# Nanobody swaps against a Chitinophagaceae four helix bundle protein

Target, a four helix bundle protein from Chitinophagaceae: MFLKLNHQKLDVYDASQRLVFECYKLCKSLPPEERFGMISQVRRAALSIHLNISEGASRKSQTERKRYYEIARGSIVELDASLDVANSLNYIRKEDISDLGKAIIRCFQILSGLMR

Starting nanobody, numbered sequentially along its chain: QVQLVESGGGLVQAGGSLRLSCAASGNIYEILQVGWYRQTPGSQRELVATIDDEDEDDAGNTNYVDSVKGRFTISGDNAKNTVYLQMSSLKPEDTAVYYCNLIVLDEEEKRILQYWGQGTQVTVSS

In silico complex, binder last:
């Protein structure tokens, strides 16, 4: 009971660890010509999500935590947009990335709750 | 479980050079990123340099904070599980505790893991 807010911070940290794993797994299936294009963008956005969540969790100030969580949430939106492009180019199918989709939604929802 | 041990810090005069080392031991999974961060008392920890090691066929990509570009060089030796930070043209503003950081991919638990060293002090006198 007393640790419910701490669980949310741990839950988003854990979810973002899974999110980054799923992104790197996805990138192994993208075409090699995207190595310095979409692959680089997806990997960079994924690490940005996790590293900003990690940095935010270490801050004592709620104002500073929100700032890092805002950056992480923005990087989630950027990642999701990149996946839309990958799907439009037929690099991926939505059904093949359902675990990544679950991690994206979970991170976004928890971050939005922590920022209120 | 991974342990990171930094070494090579110390006192140096402005304009001088130091080479930091970070040795990793334990079960090293697939490496996603290694890097150096620094922190002064009362300030937030700052990224200094990273290597992104994305697959076996590519050289890693390096990134630097603007304030150290052209003065610091990050490099790695996979055979020794060691990452280095060569620091040149040191300024008093570079005085900080320097931390090694390692991010790995855990295929079994389907997550990434992040490890930090204990830090090594660098002091640059004018």
């Amino acid at each position: 009971m007393f640790l419910k807010l701490n669980h949310q911070k741990l839950d988003v940290y854990d979810a973002s660890q899974r999110l980054v794993f799923e992104c790197y797994k996805l990138c192994k299936s993208l075409p090699p010509e995207e190595r310095f294009g979409m692959i680089s963008q997806v990997r960079r956005a994924a690490l940005s999500i996790h590293l900003n969540i990690s940095e935010g969790a270490s801050r004592k100030s709620q104002t500073e935590r929100k700032r890092y969580y805002e950056i992480a949430r923005g990087s989630i939106v950027e990642l999701d947009a990149s996946l839309d492009v990958a799907n439009s180019l037929n690099y991926i199918r939505k059904e093949d990335i359902s675990d990544l989709g679950k991690a994206i939604i979970r991170c976004f929802q928890i971050l939005s709750g922590l920022m209120r | 479980q991974v342990q990171l041990v930094e070494s090579g810090g110390g006192l140096v005069q402005a304009g001088g050079s130091l080479r930091l080392s970070c040795a990793a031991s334990g079960n090293i999974y697939e490496i996603l990123q290694v890097g150096w961060y620094r922190q002064t008392p009362g300030s937030q920890r700052e990224l200094v340099a990273t290597i992104d090691d994305e697959d076996e066929d590519d050289a890693g990509n390096t990134n630097y904070v603007d304030s150290v570009k052209g003065r610091f060089t990050i490099s790695g030796d996979n055979a020794k599980n060691t990452v280095y930070l060569q620091m040149s043209s040191l300024k008093p503003e570079d005085t900080a505790v320097y931390y090694c950081n390692l991010i790995v991919l855990d295929e079994e638990e389907k997550r990434i893991l992040q490890y930090w060293g204990q830090g090594t002090q660098v002091t640059v006198s004018s």

All structures and binding effects described here are computed predictions, and none has been measured in a laboratory.

## CDR1 and CDR3 along the target helices

The first design makes the swap E30->R in CDR1, where the glutamate forms a salt bridge with target K28. For this binder, the swap is predicted to hinder binding, so the starting nanobody remains the parent. The arginine lands near target K28 and R43, and the pose shifts. Trading attraction for repulsion is the likely cause.

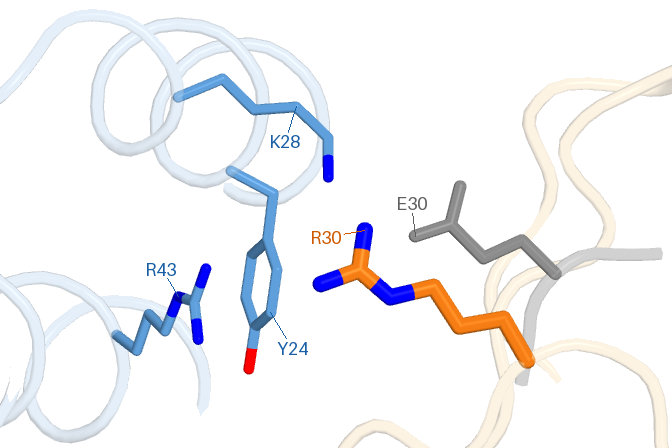
E30->R beside target Y24, K28 and R43, with the old side chain in gray, the new one in orange and target residues in blue. Here and below, any dashes link polar atoms that lie close in one sampled model; the description keeps to bonds found in a majority of the models.

Q114->T changes a CDR3 residue that grazes target Y13, H50, L51 and S54. The modelled complex holds about as tightly as the parent's, and the swap is not kept. Threonine makes a hydrogen bond to target H50, apparently worth no more than the light contacts it replaces.

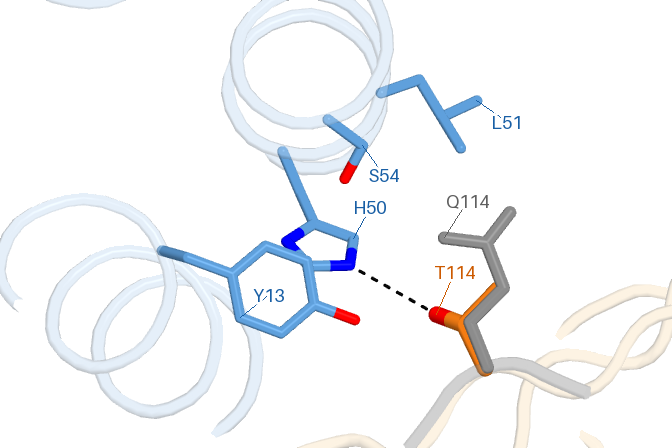
Q114->T with target Y13, H50, L51 and S54.

In L32->V/E107->L/L113->F, the old residues respectively rest on target Y24, lie against F21 and brush Q17. The combination is expected to improve binding and becomes the parent. Binder V32 touches both target Y24 and L47, L107 stays on target F21, and F113 remains peripheral. Binder R111 gains a salt bridge with target D14, while E54 loses one with target R43. Leucine plausibly suits an aromatic ring better than glutamate does, but no single swap can be credited.

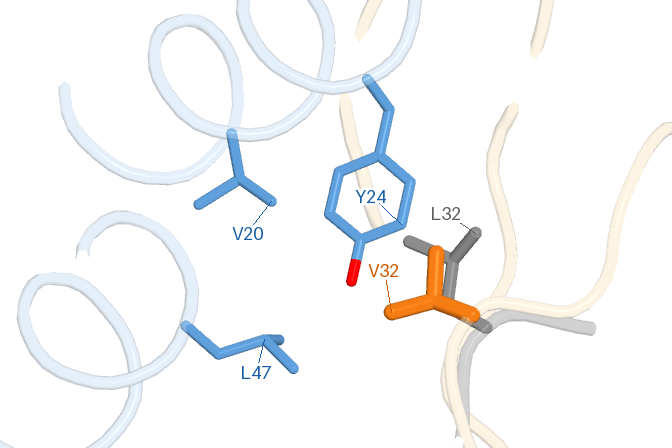
L32->V with target V20, Y24 and L47.

R111->Y replaces the arginine that pairs with target D14 and lies along Q17, near the like charge of R18. Checked in silico, it looks like a large downgrade and is dropped. No reliable pose emerges, so new contacts cannot be read, though losing the salt bridge is a plausible cause.

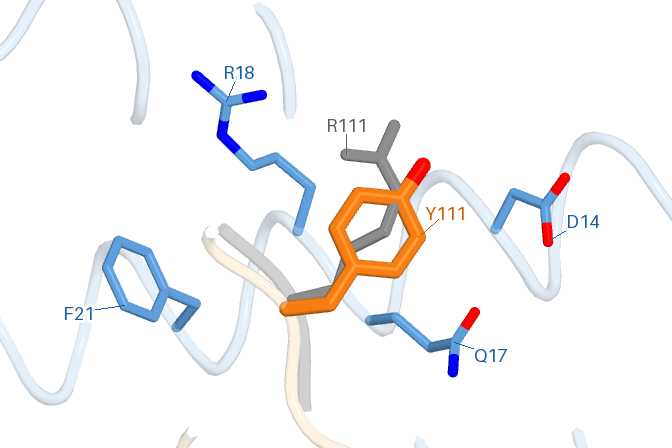
R111->Y with target D14, Q17, R18 and F21.

The next design is D58->Q/L107->M/I112->F. Binder D58, in CDR2, has no stable contact, and L107 lies on target F21. Binder I112 hydrogen-bonds through its backbone to target Q17 and nestles against Q17, V20 and H50. Together the swaps are predicted to hinder binding severely, and the parent stays. The binder cannot be placed with confidence. Phenylalanine may be too bulky at 112, but its effect cannot be separated from the other two.

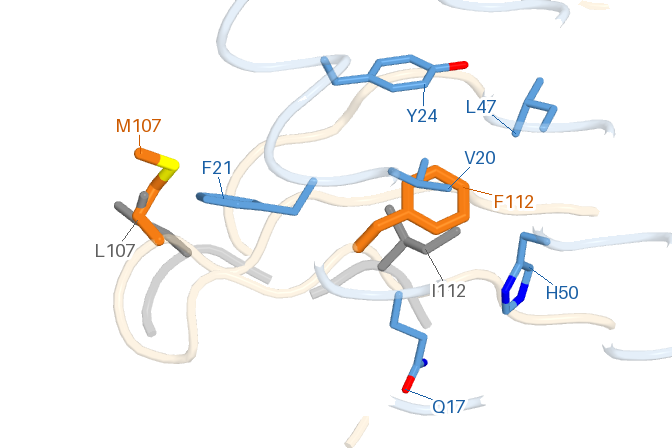
I112->F and L107->M with target Q17, V20, F21, Y24, L47 and H50.

## CDR1 near target L47, CDR2 near target R35

Q33->F alters a CDR1 glutamine that only skims target L47. The variant is computed to bind more tightly than the parent and takes its place. The ring settles on target L51, probably covering hydrophobic surface that glutamine serves poorly. Elsewhere, binder E54 and D55 gain salt bridges with target R43 and R35, and binder V32 leaves target L47.

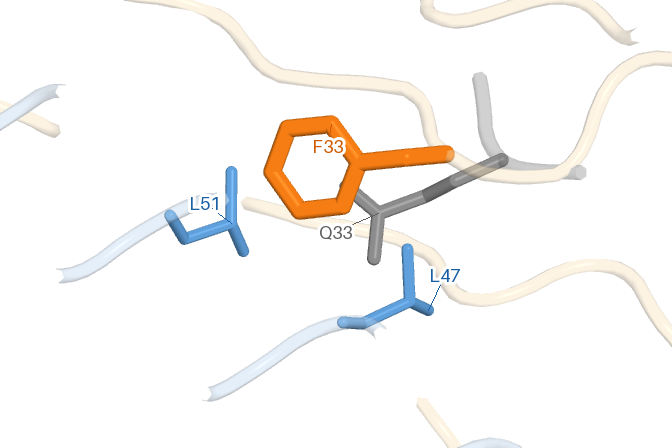
Q33->F with target L47 and L51.

D55->F removes the CDR2 aspartate paired with target R35. It is expected to leave binding roughly as is, and is not carried forward. The phenylalanine finds no lasting partner, which suggests that this salt bridge contributes little.

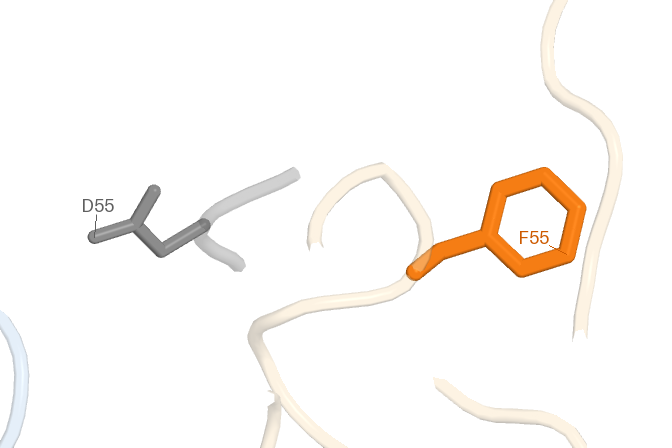
D55->F, with the old binder laid onto the new pose and no target residue close enough to draw.

## CDR3 on the target helix from D14 to F21

L107->G removes the side chain lying on target F21. In silico this looks like a major downgrade, so leucine stays. Glycine hardly reaches the ring and the pose shifts, parting binder F33 from target L51 and binder I112 from target H50. Lost hydrophobic contact and a more flexible loop may both contribute.

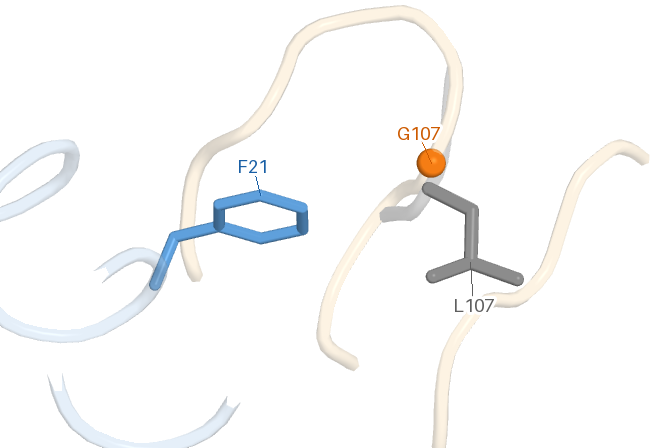
L107->G with target F21.

R111->N again replaces the arginine that bridges to target D14 and leans on Q17. For this binder, the swap is predicted to hinder binding greatly and is discarded. Asparagine only grazes target Q17, R18 and F21, and the hydrogen bond between the backbones of binder I112 and target Q17 disappears. Arginine's charge and reach seem to hold this stretch of CDR3 in position.

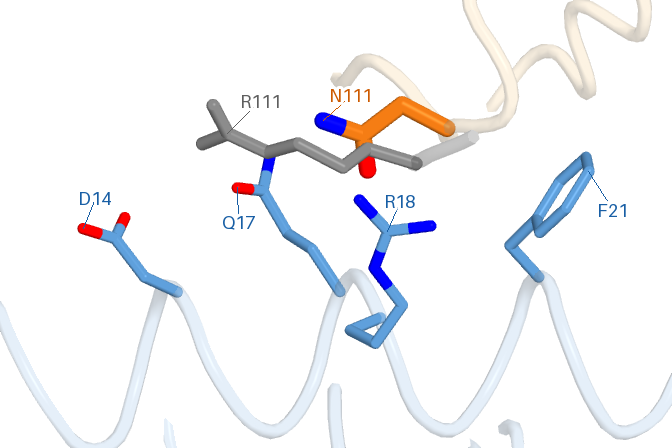
R111->N with target D14, Q17, R18 and F21.

E54->D/I103->V/R111->S changes that arginine along with E54, which contacts target Y24 and pairs with R43, and I103, which brushes target H50 and L51. The modelled complex is far weaker than the parent's, and none of the swaps is kept. Binder D54 retains the salt bridge but loses target Y24, while V103 and S111 make only faint contacts. The backbone-to-backbone bond at binder I112 is lost again. Removing R111 could suffice, given the single swaps there, but the other two may contribute.

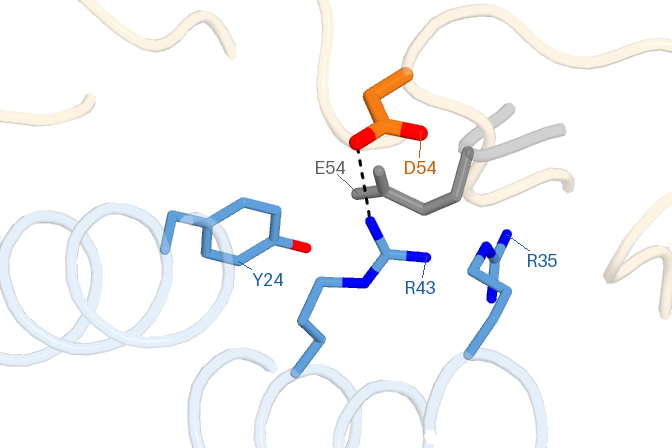
E54->D with target Y24, R35 and R43.

I112->V trims the side chain set against target Q17, V20 and H50. It is expected to improve binding, and this design becomes the parent. Valine preserves the backbone hydrogen bonds and the contacts with target Q17 and V20, but gives up H50. Binder E54 and D55 lose their salt bridges. The contacts do not explain the gain, although a smaller side chain might seat more easily.

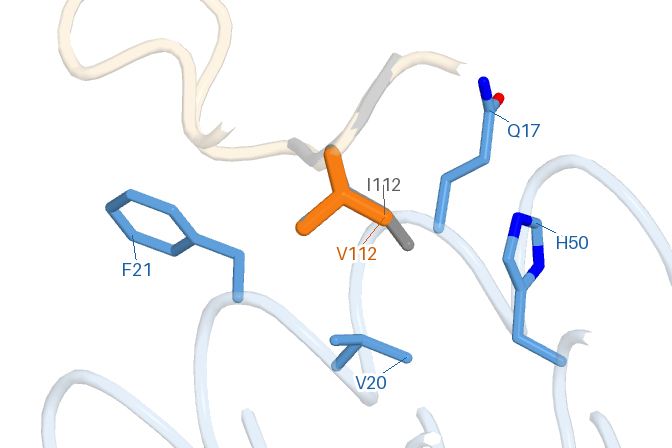
I112->V with target Q17, V20, F21 and H50.

## The CDR2 edge

D58->Y changes a binder residue with no consistent target contact. Checked computationally, it looks like a large upgrade and is carried forward. Tyrosine lies against F36 in a target loop, and binder D53 gains a salt bridge with target R35 and hydrogen bonds to R35 and S40. The aromatic contact probably extends the interface and steadies CDR2.

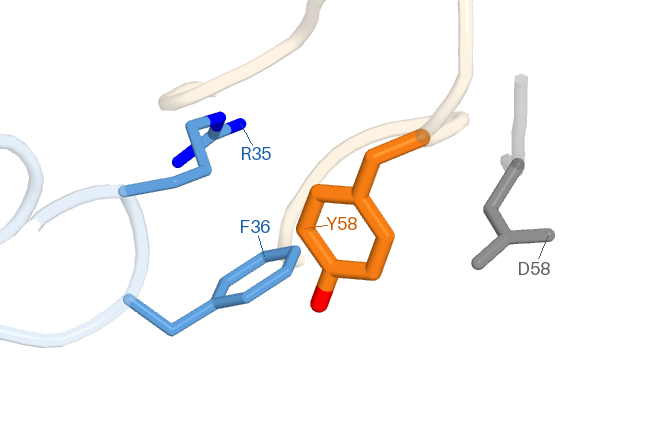
D58->Y with target R35 and F36.

## Target F21 and the helix from L47 to S54

L107->F puts a ring in place of the leucine on target F21. For this binder, the swap is predicted to be about binding-neutral, and leucine is retained. Phenylalanine meets the same partner, suggesting that either sizeable hydrophobic side chain can serve.

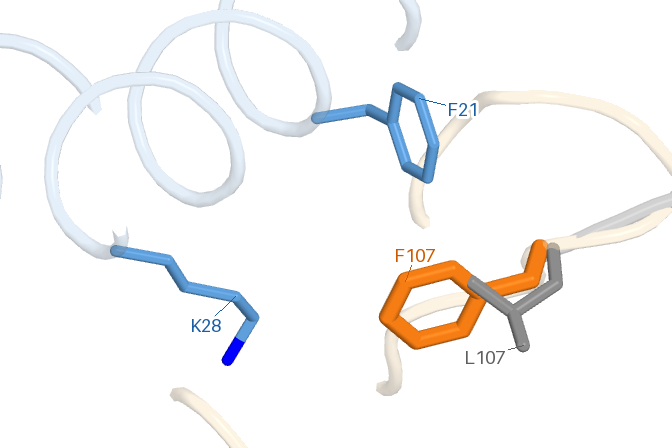
L107->F with target F21 and K28.

Q114->S shortens a glutamine that now hydrogen-bonds to target H50 and S54. The variant is computed to bind about as tightly as the parent, which stays. Serine loses those bonds and just skims target Y13. The bonds may add little because water can satisfy the same groups.

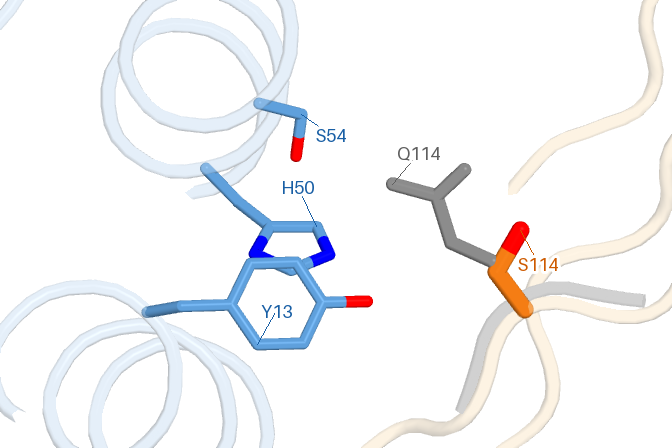
Q114->S with target Y13, H50 and S54.

F33->Y adds a hydroxyl to the ring resting on target L47 and L51. It is expected to leave binding essentially unchanged and is not adopted. Tyrosine keeps only the L51 contact, so a ring against that leucine appears to be what matters.

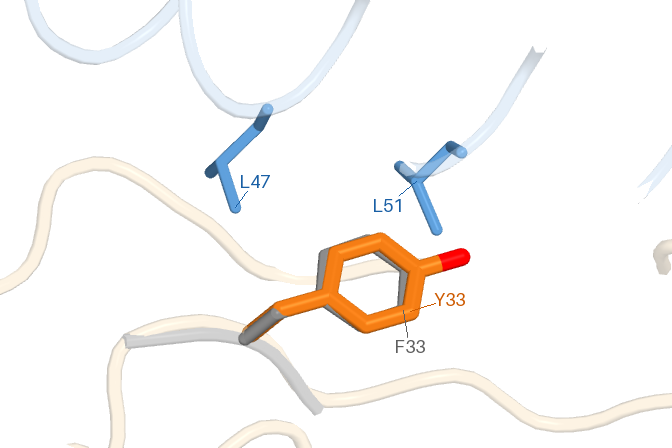
F33->Y with target L47 and L51.

## The whole interface

The best design carries L32->V/Q33->F/D58->Y/E107->L/I112->V/L113->F. It is predicted to bind far better than the starting nanobody, with a confidently modelled interface.

Its sequence: QVQLVESGGGLVQAGGSLRLSCAASGNIYEIVFVGWYRQTPGSQRELVATIDDEDEDYAGNTNYVDSVKGRFTISGDNAKNTVYLQMSSLKPEDTAVYYCNLIVLDLEEKRVFQYWGQGTQVTVSS

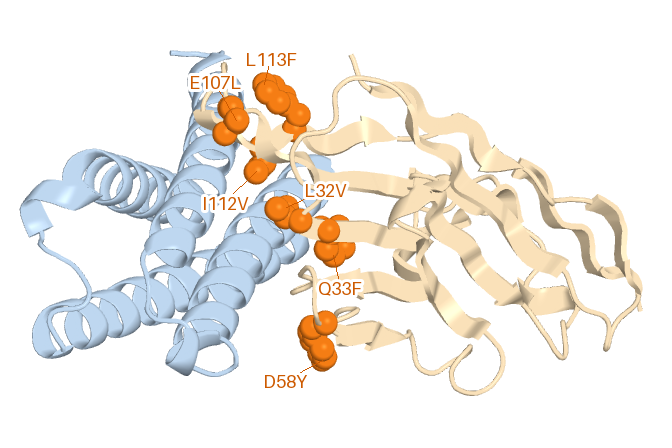
The final complex, with the target in pale blue, the binder in pale orange and side chains that differ from the start as orange spheres.

The predictions favor a binder that covers the target's exposed hydrophobic residues: tyrosine at 58 against target F36, phenylalanine or tyrosine at 33 against target L51, and leucine or phenylalanine at 107 against target F21. They also favor arginine at 111 to pair with target D14, followed by a compact valine at 112 whose backbone bonds to target Q17. An acidic residue at 30 suits target K28. Binder L105, on target F21 and Y24, and binder D53, by target R35 and R43, also support the modelled interface, though neither is varied here.

Binder positions 55 and 114 tolerate the swaps tried, despite their polar contacts. The predictions argue against a positive charge at 30, glycine at 107, replacing R111 and, less certainly, a bulky ring at 112.